# Antibody loop mutations against a cotton TF-B3 domain

The target is a TF-B3 domain-containing protein from Gossypium: MVRLLVVEANERELKVTFTEPFLRARELMFRDAGLGPLAFRCAQRENRMTFSGADWLKYQQRYRIRGGDTISIEGIANNQCETFEVIRA

The starting antibody Fv, numbered sequentially along each chain: VH: QVQLQESGAELMKPGASVKLSCKTSGYTGKYLQIEWLKQRPGHGLEWVGEIISFKGYTKYNEKFKGRATFTADTSSNMAYMQLSSLTTEDSAIYYCARNDNEESYGFDYWGQGTSVTVSS VL: DIVMTQSPSSLSVSAGEKVTLSCKSSQSLLGEYFGDNYLAWYQQKPGQAPKLLIYGASTRYSGVPDRFTGSGSGTDFTLTISSVQAEDLAVYYCQNTLSDVPTFGAGTKLELK

Structure prediction before any mutation:
């Protein structure tokens, strides 16, 4: 399980910081219960990650993530995960 | 501009330990993130692992786990690799490098390399 | 780990010739959703550290001359030098940039006659 603290979220991107072991994915793909299959582009620098792309825009419009929220990622294998969930502050 | 400067050549005996250093400059972020690579003649390049100076995060290639140890000192912009229980197979050039995890996902900045020679 | 295989191991050419270097991966480096190829090429001149030459299989890194062209997709990639110059004497490495463990080919040594 990886937990990421949301620093900033807007329509272009999600910026998070690590609190747990780092994720090295270049793309992250998962099936969302509400939106179906999604794929995000991933960037990483130091203790920060950025998720972006057209599916990120869909995700943000649906779930309206903001600073202080937490992202929980489970079941990471290659460029996929089983769970990508927002946990409200 | 990002620059990486490594320590000088090391002559070692089997069974000893060596500590290599990598001085960074031109980083704009709060933390260091440094990759370590090994190059032996005829064997190409191998990734040894990485350190991020946040919460002591390290990741090791399984081939080196237990013998390589990464440390960093953010205040001095220094990263270190210690390699223990040296054998002649550890004779190589060791690089520190930066991996660009934003666009290229490749190693876009390299130190000049440190030669380690292990001889009986 | 993803195994990277380069061929030939070495070659000797005259200045001005076109050369093609091969790199094959044991697994596809093609991103399933975005269609990116996670493959880099490096040039290492004698006595120097490697320098990033090509990324994304076909994108030239900043400052790299136009004579260097990367191509290919999936598991088969090539680096082409359209007109070899004396300064191109080097070993060329390809690298998997997809997986958790970066892996490199054994290199192709380019020599000038």
């Amino acid at each position: 399980m990886v937990r990421l603290l949301v620093v900033e979220a807007n329509e272009r991107e999600l910026k998070v910081t690590f609190t747990e072991p780092f994720l090295r994915a270049r793309e992250l793909m998962f099936r969302d219960a509400g939106l179906g299959p999604l794929a995000f582009r991933c960037a990483q620098r130091e203790n920060r990650m950025t998720f972006s792309g057209a599916d990120w825009l869909k995700y943000q419009q649906r779930y309206r993530i903001r600073g202080g929220d937490t992202i929980s990622i489970e079941g990471i294998a290659n460029n996929q995960c089983e769970t990508f969930e927002v946990i409200r502050a | 501009q990002v620059q990486l400067q490594e320590s000088g050549a090391e002559l070692m005996k089997p069974g000893a330990s060596v500590k290599l250093s990598c001085k960074t400059s031109g980083y704009t972020g709060k933390y260091l993130q440094i990759e370590w690579l090994k190059q032996r003649p005829g064997h190409g390049l191998e990734w040894v692992g990485e350190i991020i100076s946040f919460k002591g995060y390290t990741k090791y290639n399984e081939k080196f786990k237990g013998r390589a140890t990464f440390t960093a000192d953010t205040s001095s912009n220094m990263a270190y690799m210690q390699l223990s229980s040296l054998t002649t197979e550890d004779s190589a050039i060791y690089y520190c490098a930066r991996n660009d995890n934003e666009e290229s996902y490749g190693f876009d900045y390299w130190g000049q390399g440190t030669s380690v020679t292990v001889s009986s | 780990d993803i195994v990277m295989t380069q061929s030939p191991s070495s070659l000797s050419v005259s200045a001005g010739e076109k050369v093609t270097l091969s790199c094959k991966s044991s697994q596809s480096l093609l991103g399933e959703y975005f269609g990116d190829n996670y493959l880099a090429w490096y040039q290492q001149k004698p006595g120097q550290a490697p320098k990033l030459l090509i990324y994304g299989a076909s994108t030239r890194y900043s400052g790299v001359p136009d004579r260097f062209t990367g191509s290919g997709s999936g598991t088969d990639f090539t680096l082409t030098i359209s007109s070899v110059q004396a300064e191109d004497l080097a070993v060329y490495y390809c690298q998997n940039t997809l997986s958790d463990v970066p892996t490199f080919g054994a290199g192709t040594k380019l020599e000038l006659k």

All structures and effects here are computed rather than measured, with each effect coming from a comparison of predicted interfaces.

## The heavy-chain loops and CDR-L1

Heavy-chain Y57E with light-chain F34N is predicted to weaken binding sharply. In the parent sequence, Y57 rests against target F22, while F34 covers target E27, A39, F40 and R41. The variant has no reliable pose, but replacing both rings with smaller polar groups plausibly sacrifices buried surface.

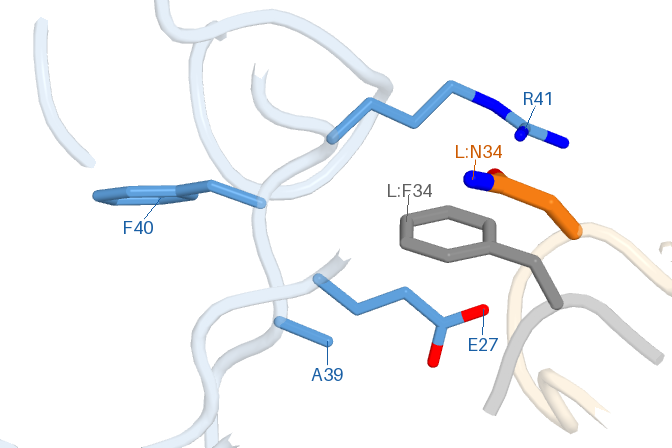
Light-chain F34N, overlaid on the parent pose near target E27, A39, F40 and R41, with the old side chain gray, the new one orange and target residues blue. These views use one predicted model apiece and draw its polar contacts as dashes; the text follows the consensus of the predictions, so the two can differ.

Heavy-chain F54L plus Y57L, both in CDR-H2, is inferior by the score. L54 still touches target N47, but L57 trades target F22 for F18, T19 and E20. Heavy-chain Y31 also loses target E46, and heavy-chain Q33 its hydrogen bond to target Q44. Hydrophobicity alone may not replace the shape of these rings.

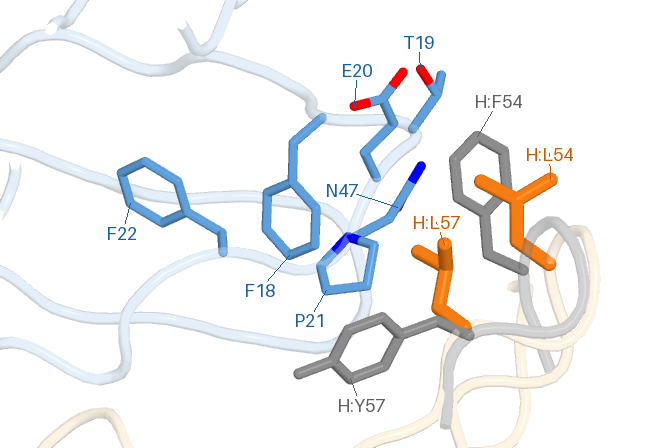
Heavy-chain F54L and Y57L with target F18 through F22 and N47.

With heavy-chain Y31Q and E50Y, computed binding goes down steeply. Y31 normally lies against target E46 and N47, and E50 forms a salt bridge with target R24. Losing the ring or the charge could be responsible, but the variant cannot be placed with confidence.

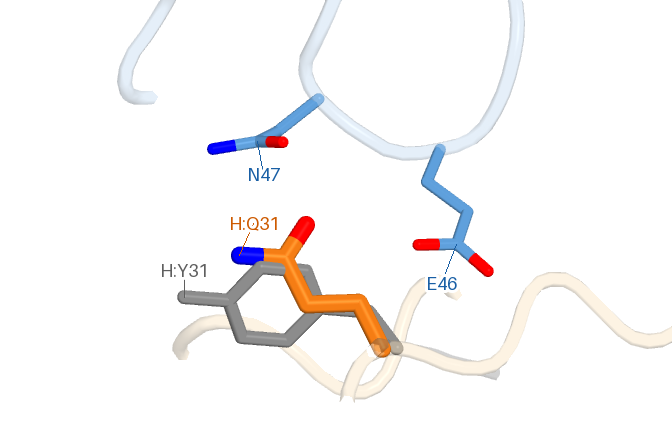
Heavy-chain Y31Q beside target E46 and N47.

Heavy-chain E50D and E102Y together are predicted to be strongly deleterious. The shorter D50 still pairs with target R24. Y102 keeps contact with target A43 and R45 but gives up the salt bridge to R45. Heavy-chain Q33, I52 and F54 lose contacts with the target's E46–N47 loop, and a new salt bridge from heavy-chain K55 to target E20 evidently does not compensate.

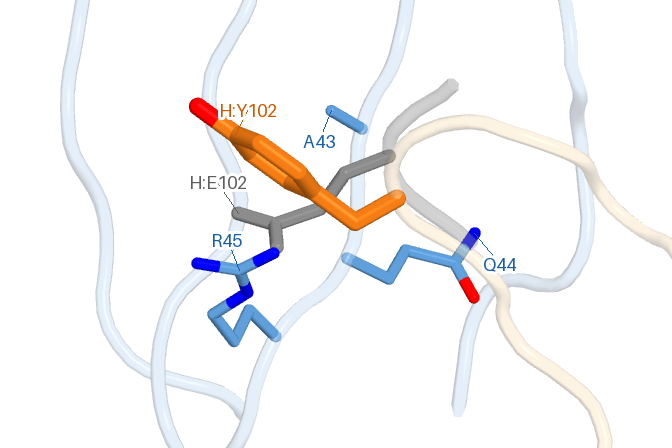
Heavy-chain E102Y beside target A43, Q44 and R45.

Heavy-chain I52Y with N99Y is predicted to weaken binding. Y52 keeps the isoleucine's contact with target F22 but loses E46. Where N99 only grazed target R24 and R26, Y99 leans on R24 and hydrogen-bonds to R26. Heavy-chain G29 gains a backbone bond to target E46, but heavy-chain Y31 lets go of E46 and Q33 loses its bond to target Q44. The added bulk may displace established contacts.

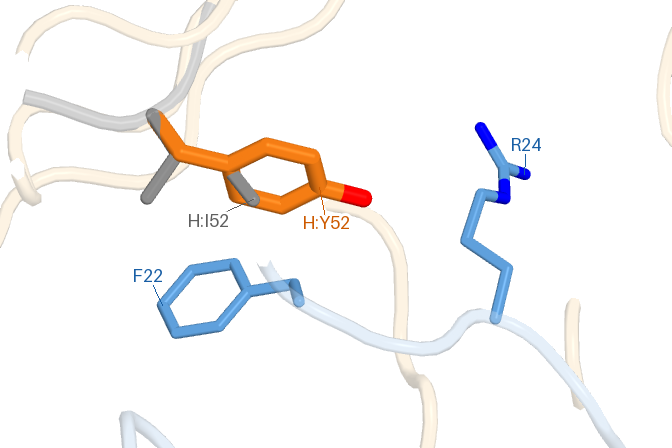
Heavy-chain I52Y near target F22 and R24, with the parent overlaid on the new pose.

## CDR-H3 and the light chain around target R26

Heavy-chain Y105R with light-chain Y33E is predicted to be very harmful. In the parent, Y105 lies against target R26 and hydrogen-bonds to the backbone of target C42, while Y33 touches target A39 and bonds to D55. No dependable pose emerges, though each new charge could face a like one, arginine near R26 and glutamate near D55.

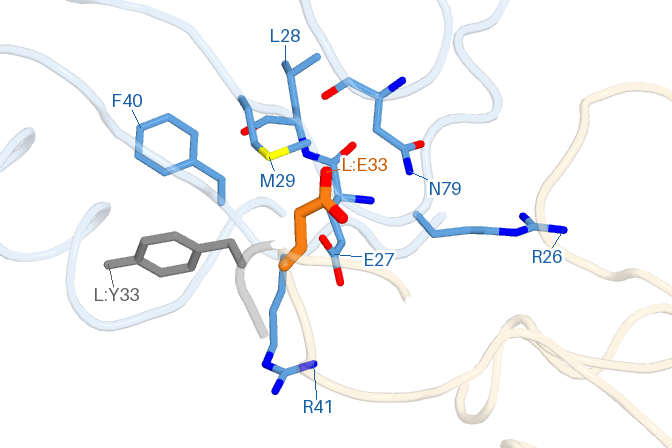
Light-chain Y33E, overlaid on the parent pose, with target R26 through M29, F40, R41 and N79.

Light-chain T97Q and D100R, in CDR-L3, make a variant far inferior by the score. T97 binds target R26 through its backbone, and D100 only brushes target R24. The variant's placement is uncertain, but turning an acid into a base beside these arginines could cause repulsion.

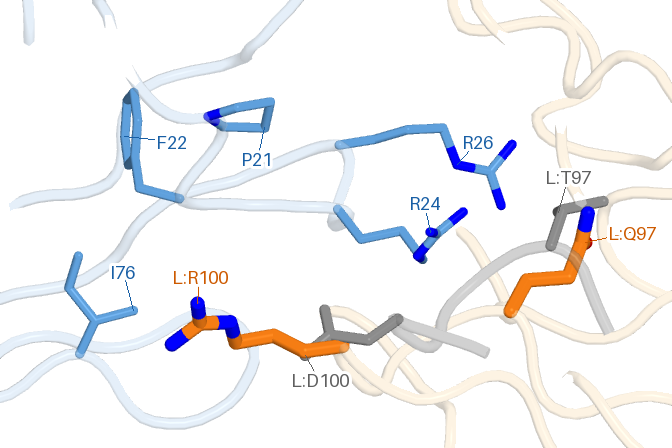
Light-chain T97Q and D100R with target P21, F22, R24, R26 and I76.

For heavy-chain Y105F plus light-chain Y38A, computed binding falls a long way. F105 still meets target R26 but has no hydroxyl for the C42 backbone. A38 also touches R26, yet loses the tyrosine's packing and hydrogen bond with target E27. Heavy-chain N101 loses its bond to R26, and light-chain T97 switches from backbone to side chain to hold that arginine. The two tyrosines probably support a shared polar network, though their contributions cannot be separated.

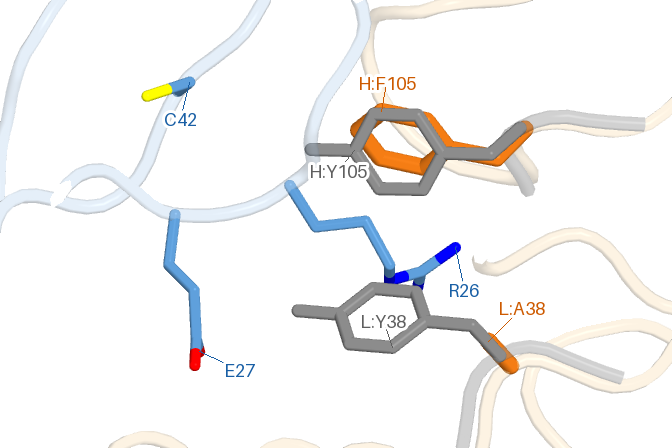
Heavy-chain Y105F and light-chain Y38A with target R26, E27 and C42.

## The target's E46–N47 loop and nearby contacts

Heavy-chain I52N with N99A is predicted to strengthen binding. Instead of packing against target F22 and E46, N52 hydrogen-bonds to the E46 backbone. A99 drops the asparagine's marginal contacts with target R24 and R26. Heavy-chain G29 gains a backbone bond to E46, while heavy-chain Q33 loses its bond there. A small amide may suit this loop's available backbone groups, although the alanine could also contribute. Both mutations enter the parent sequence.

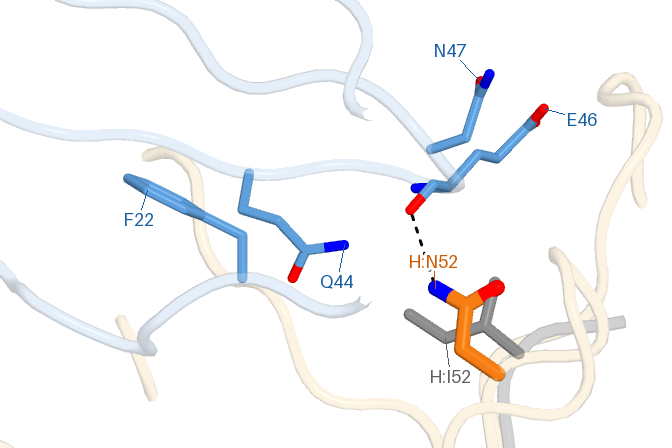
Heavy-chain I52N with target F22, Q44, E46 and N47.

Heavy-chain F54Y with light-chain Y33F is predicted to be highly deleterious. In the updated parent, F54 touches target F18 and N47, and Y33 contacts target A39 and bonds to D55. Just one hydroxyl is added and one removed, yet no trustworthy pose remains to explain the result.

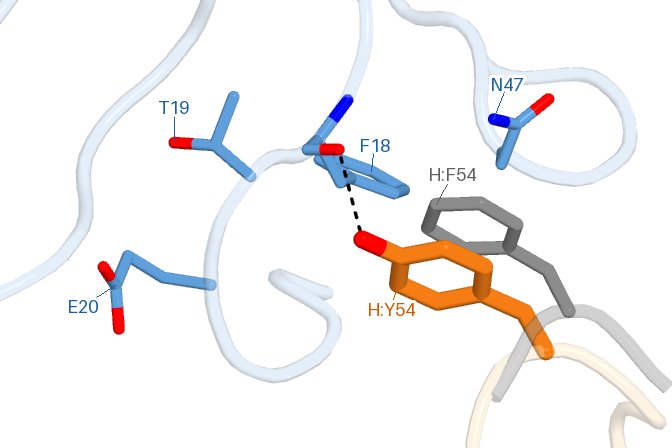
Heavy-chain F54Y with target F18, T19, E20 and N47.

Computed binding goes down with heavy-chain Y31R and light-chain S99G. R31 keeps target N47 but loses E46, despite its complementary charge, and G99 loses the serine's faint contact with target R24. Heavy-chain K30 and N52 also lose their bonds to E46, suggesting that the ring helps seat this loop. Light-chain Y33 exchanges its bond to target D55 for contact with M29.

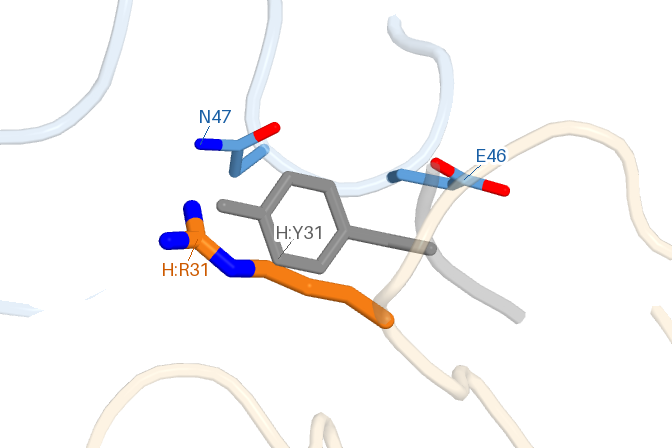
Heavy-chain Y31R beside target E46 and N47.

Heavy-chain F54Y paired with light-chain T97V is predicted to be neutral, and the parent sequence stays. Y54 retains target F18 and N47 and adds a hydrogen bond to the F18 backbone. V97 keeps the bond to target R26, as expected for a backbone interaction. Light-chain Y33 again swaps target D55 for M29. Since F54Y is tolerated here, light-chain Y33F becomes the likelier cause of the earlier drop.

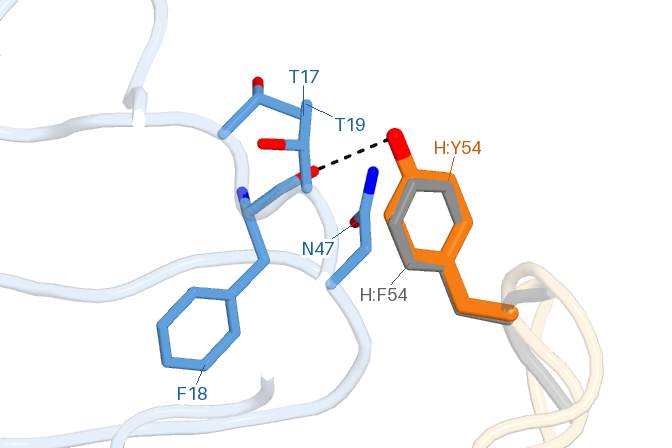
Heavy-chain F54Y with target T17, F18, T19 and N47.

## CDR-L1 and CDR-H2

Light-chain F34Y with V101F is predicted to be beneficial. Y34 keeps target E27, A39 and R41, exchanges F40 for G53, and hydrogen-bonds to the A39 backbone. Light-chain position 101 has no lasting target contact with either residue, and light-chain Y33 loses its bond to target D55. The new hydroxyl is the most direct explanation, but an indirect effect of F101 remains possible. Both mutations are carried forward.

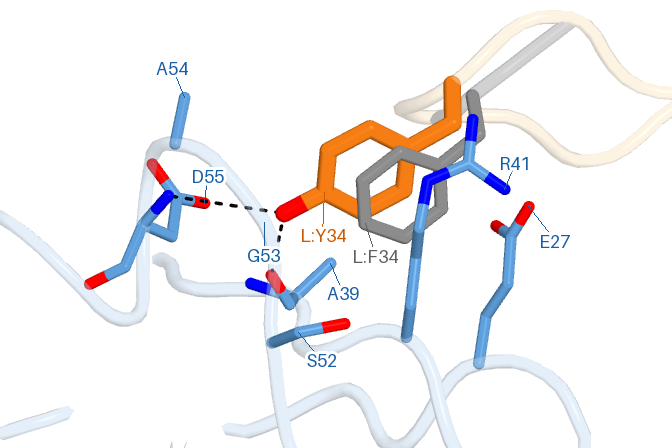
Light-chain F34Y with target E27, A39, R41 and S52 through D55.

Light-chain Y33F plus Y34F is predicted to weaken binding severely, leaving no credible pose. Phenylalanine at 34 cannot make the bond to the target A39 backbone, although earlier parents managed without it. That again points toward Y33F. The contacts do not explain why, since Y33 in this parent only touches A39 and no longer bonds to target D55.

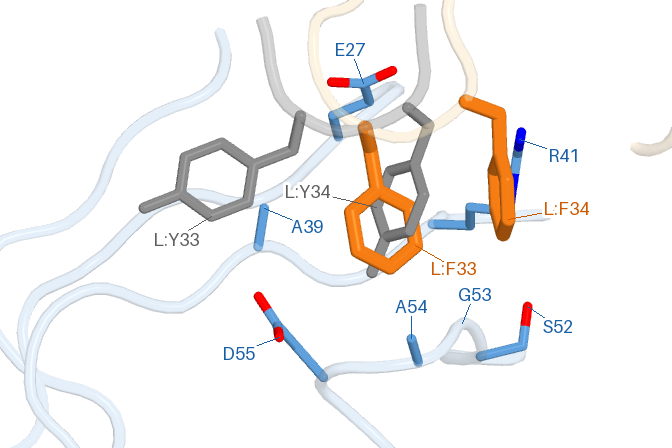
Light-chain Y33F and Y34F, overlaid on the parent pose, with target E27, A39, R41 and S52 through D55.

Heavy-chain N52I with F54Y is much inferior by the score. I52 touches target E46 but cannot replace the asparagine's hydrogen bond. Y54 bonds to the target F18 backbone and keeps N47, but no longer packs against F18. Light-chain Y38 also loses target E27. Given the earlier tolerance of F54Y, this supports a role for N52, though the background differs.

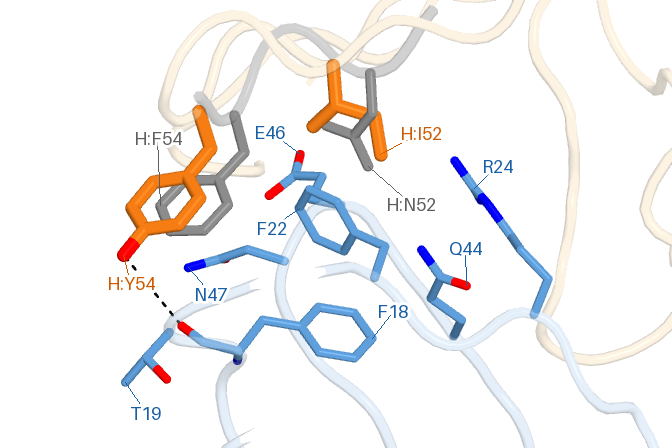
Heavy-chain N52I and F54Y with target F18, T19, F22, R24, Q44, E46 and N47.

## What this target wants

The best design carries heavy-chain I52N and N99A with light-chain F34Y and V101F. It is predicted to bind better than the start, with moderate confidence in the modelled interface.

Its sequence is: VH: QVQLQESGAELMKPGASVKLSCKTSGYTGKYLQIEWLKQRPGHGLEWVGEINSFKGYTKYNEKFKGRATFTADTSSNMAYMQLSSLTTEDSAIYYCARADNEESYGFDYWGQGTSVTVSS VL: DIVMTQSPSSLSVSAGEKVTLSCKSSQSLLGEYYGDNYLAWYQQKPGQAPKLLIYGASTRYSGVPDRFTGSGSGTDFTLTISSVQAEDLAVYYCQNTLSDFPTFGAGTKLELK

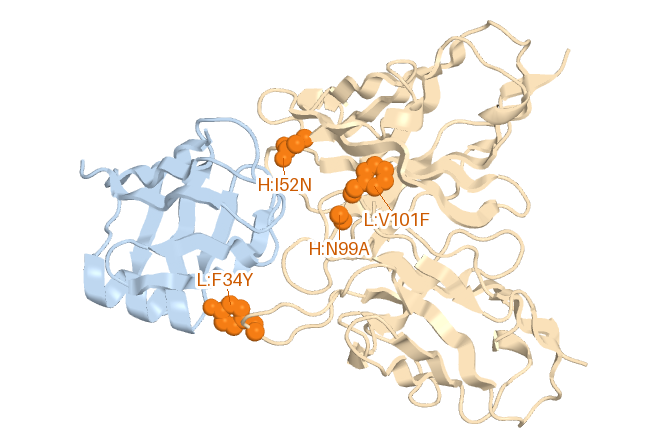
The final complex, with the target pale blue, the binder pale orange and the changed side chains as orange spheres.

Because every variant changes two positions, individual preferences remain inferences. In the heavy chain, the predictions favor gripping target E46 with the backbones of G29 and K30, the ring of Y31 and a small amide at 52, while Q33 and N101 bond to target Q44. They favor aromatics at 54 and 57 against target F18, N47 and F22, and keeping E50 opposite target R24 and E102 beside R45.

Around target R26 and E27, they favor tyrosines at heavy-chain 105 and light-chain 38, which supply both rings and hydrogen bonds. Light-chain 33 and 34 also do best as tyrosines near target A39, with light-chain D36 pairing with target R41. Light-chain 97 binds through its backbone and appears to accept valine.

The predictions argue against trimming the interface rings, removing the light-chain Y33 hydroxyl, crowding heavy-chain 52 and 99, or placing positive charge near target R24 and R26.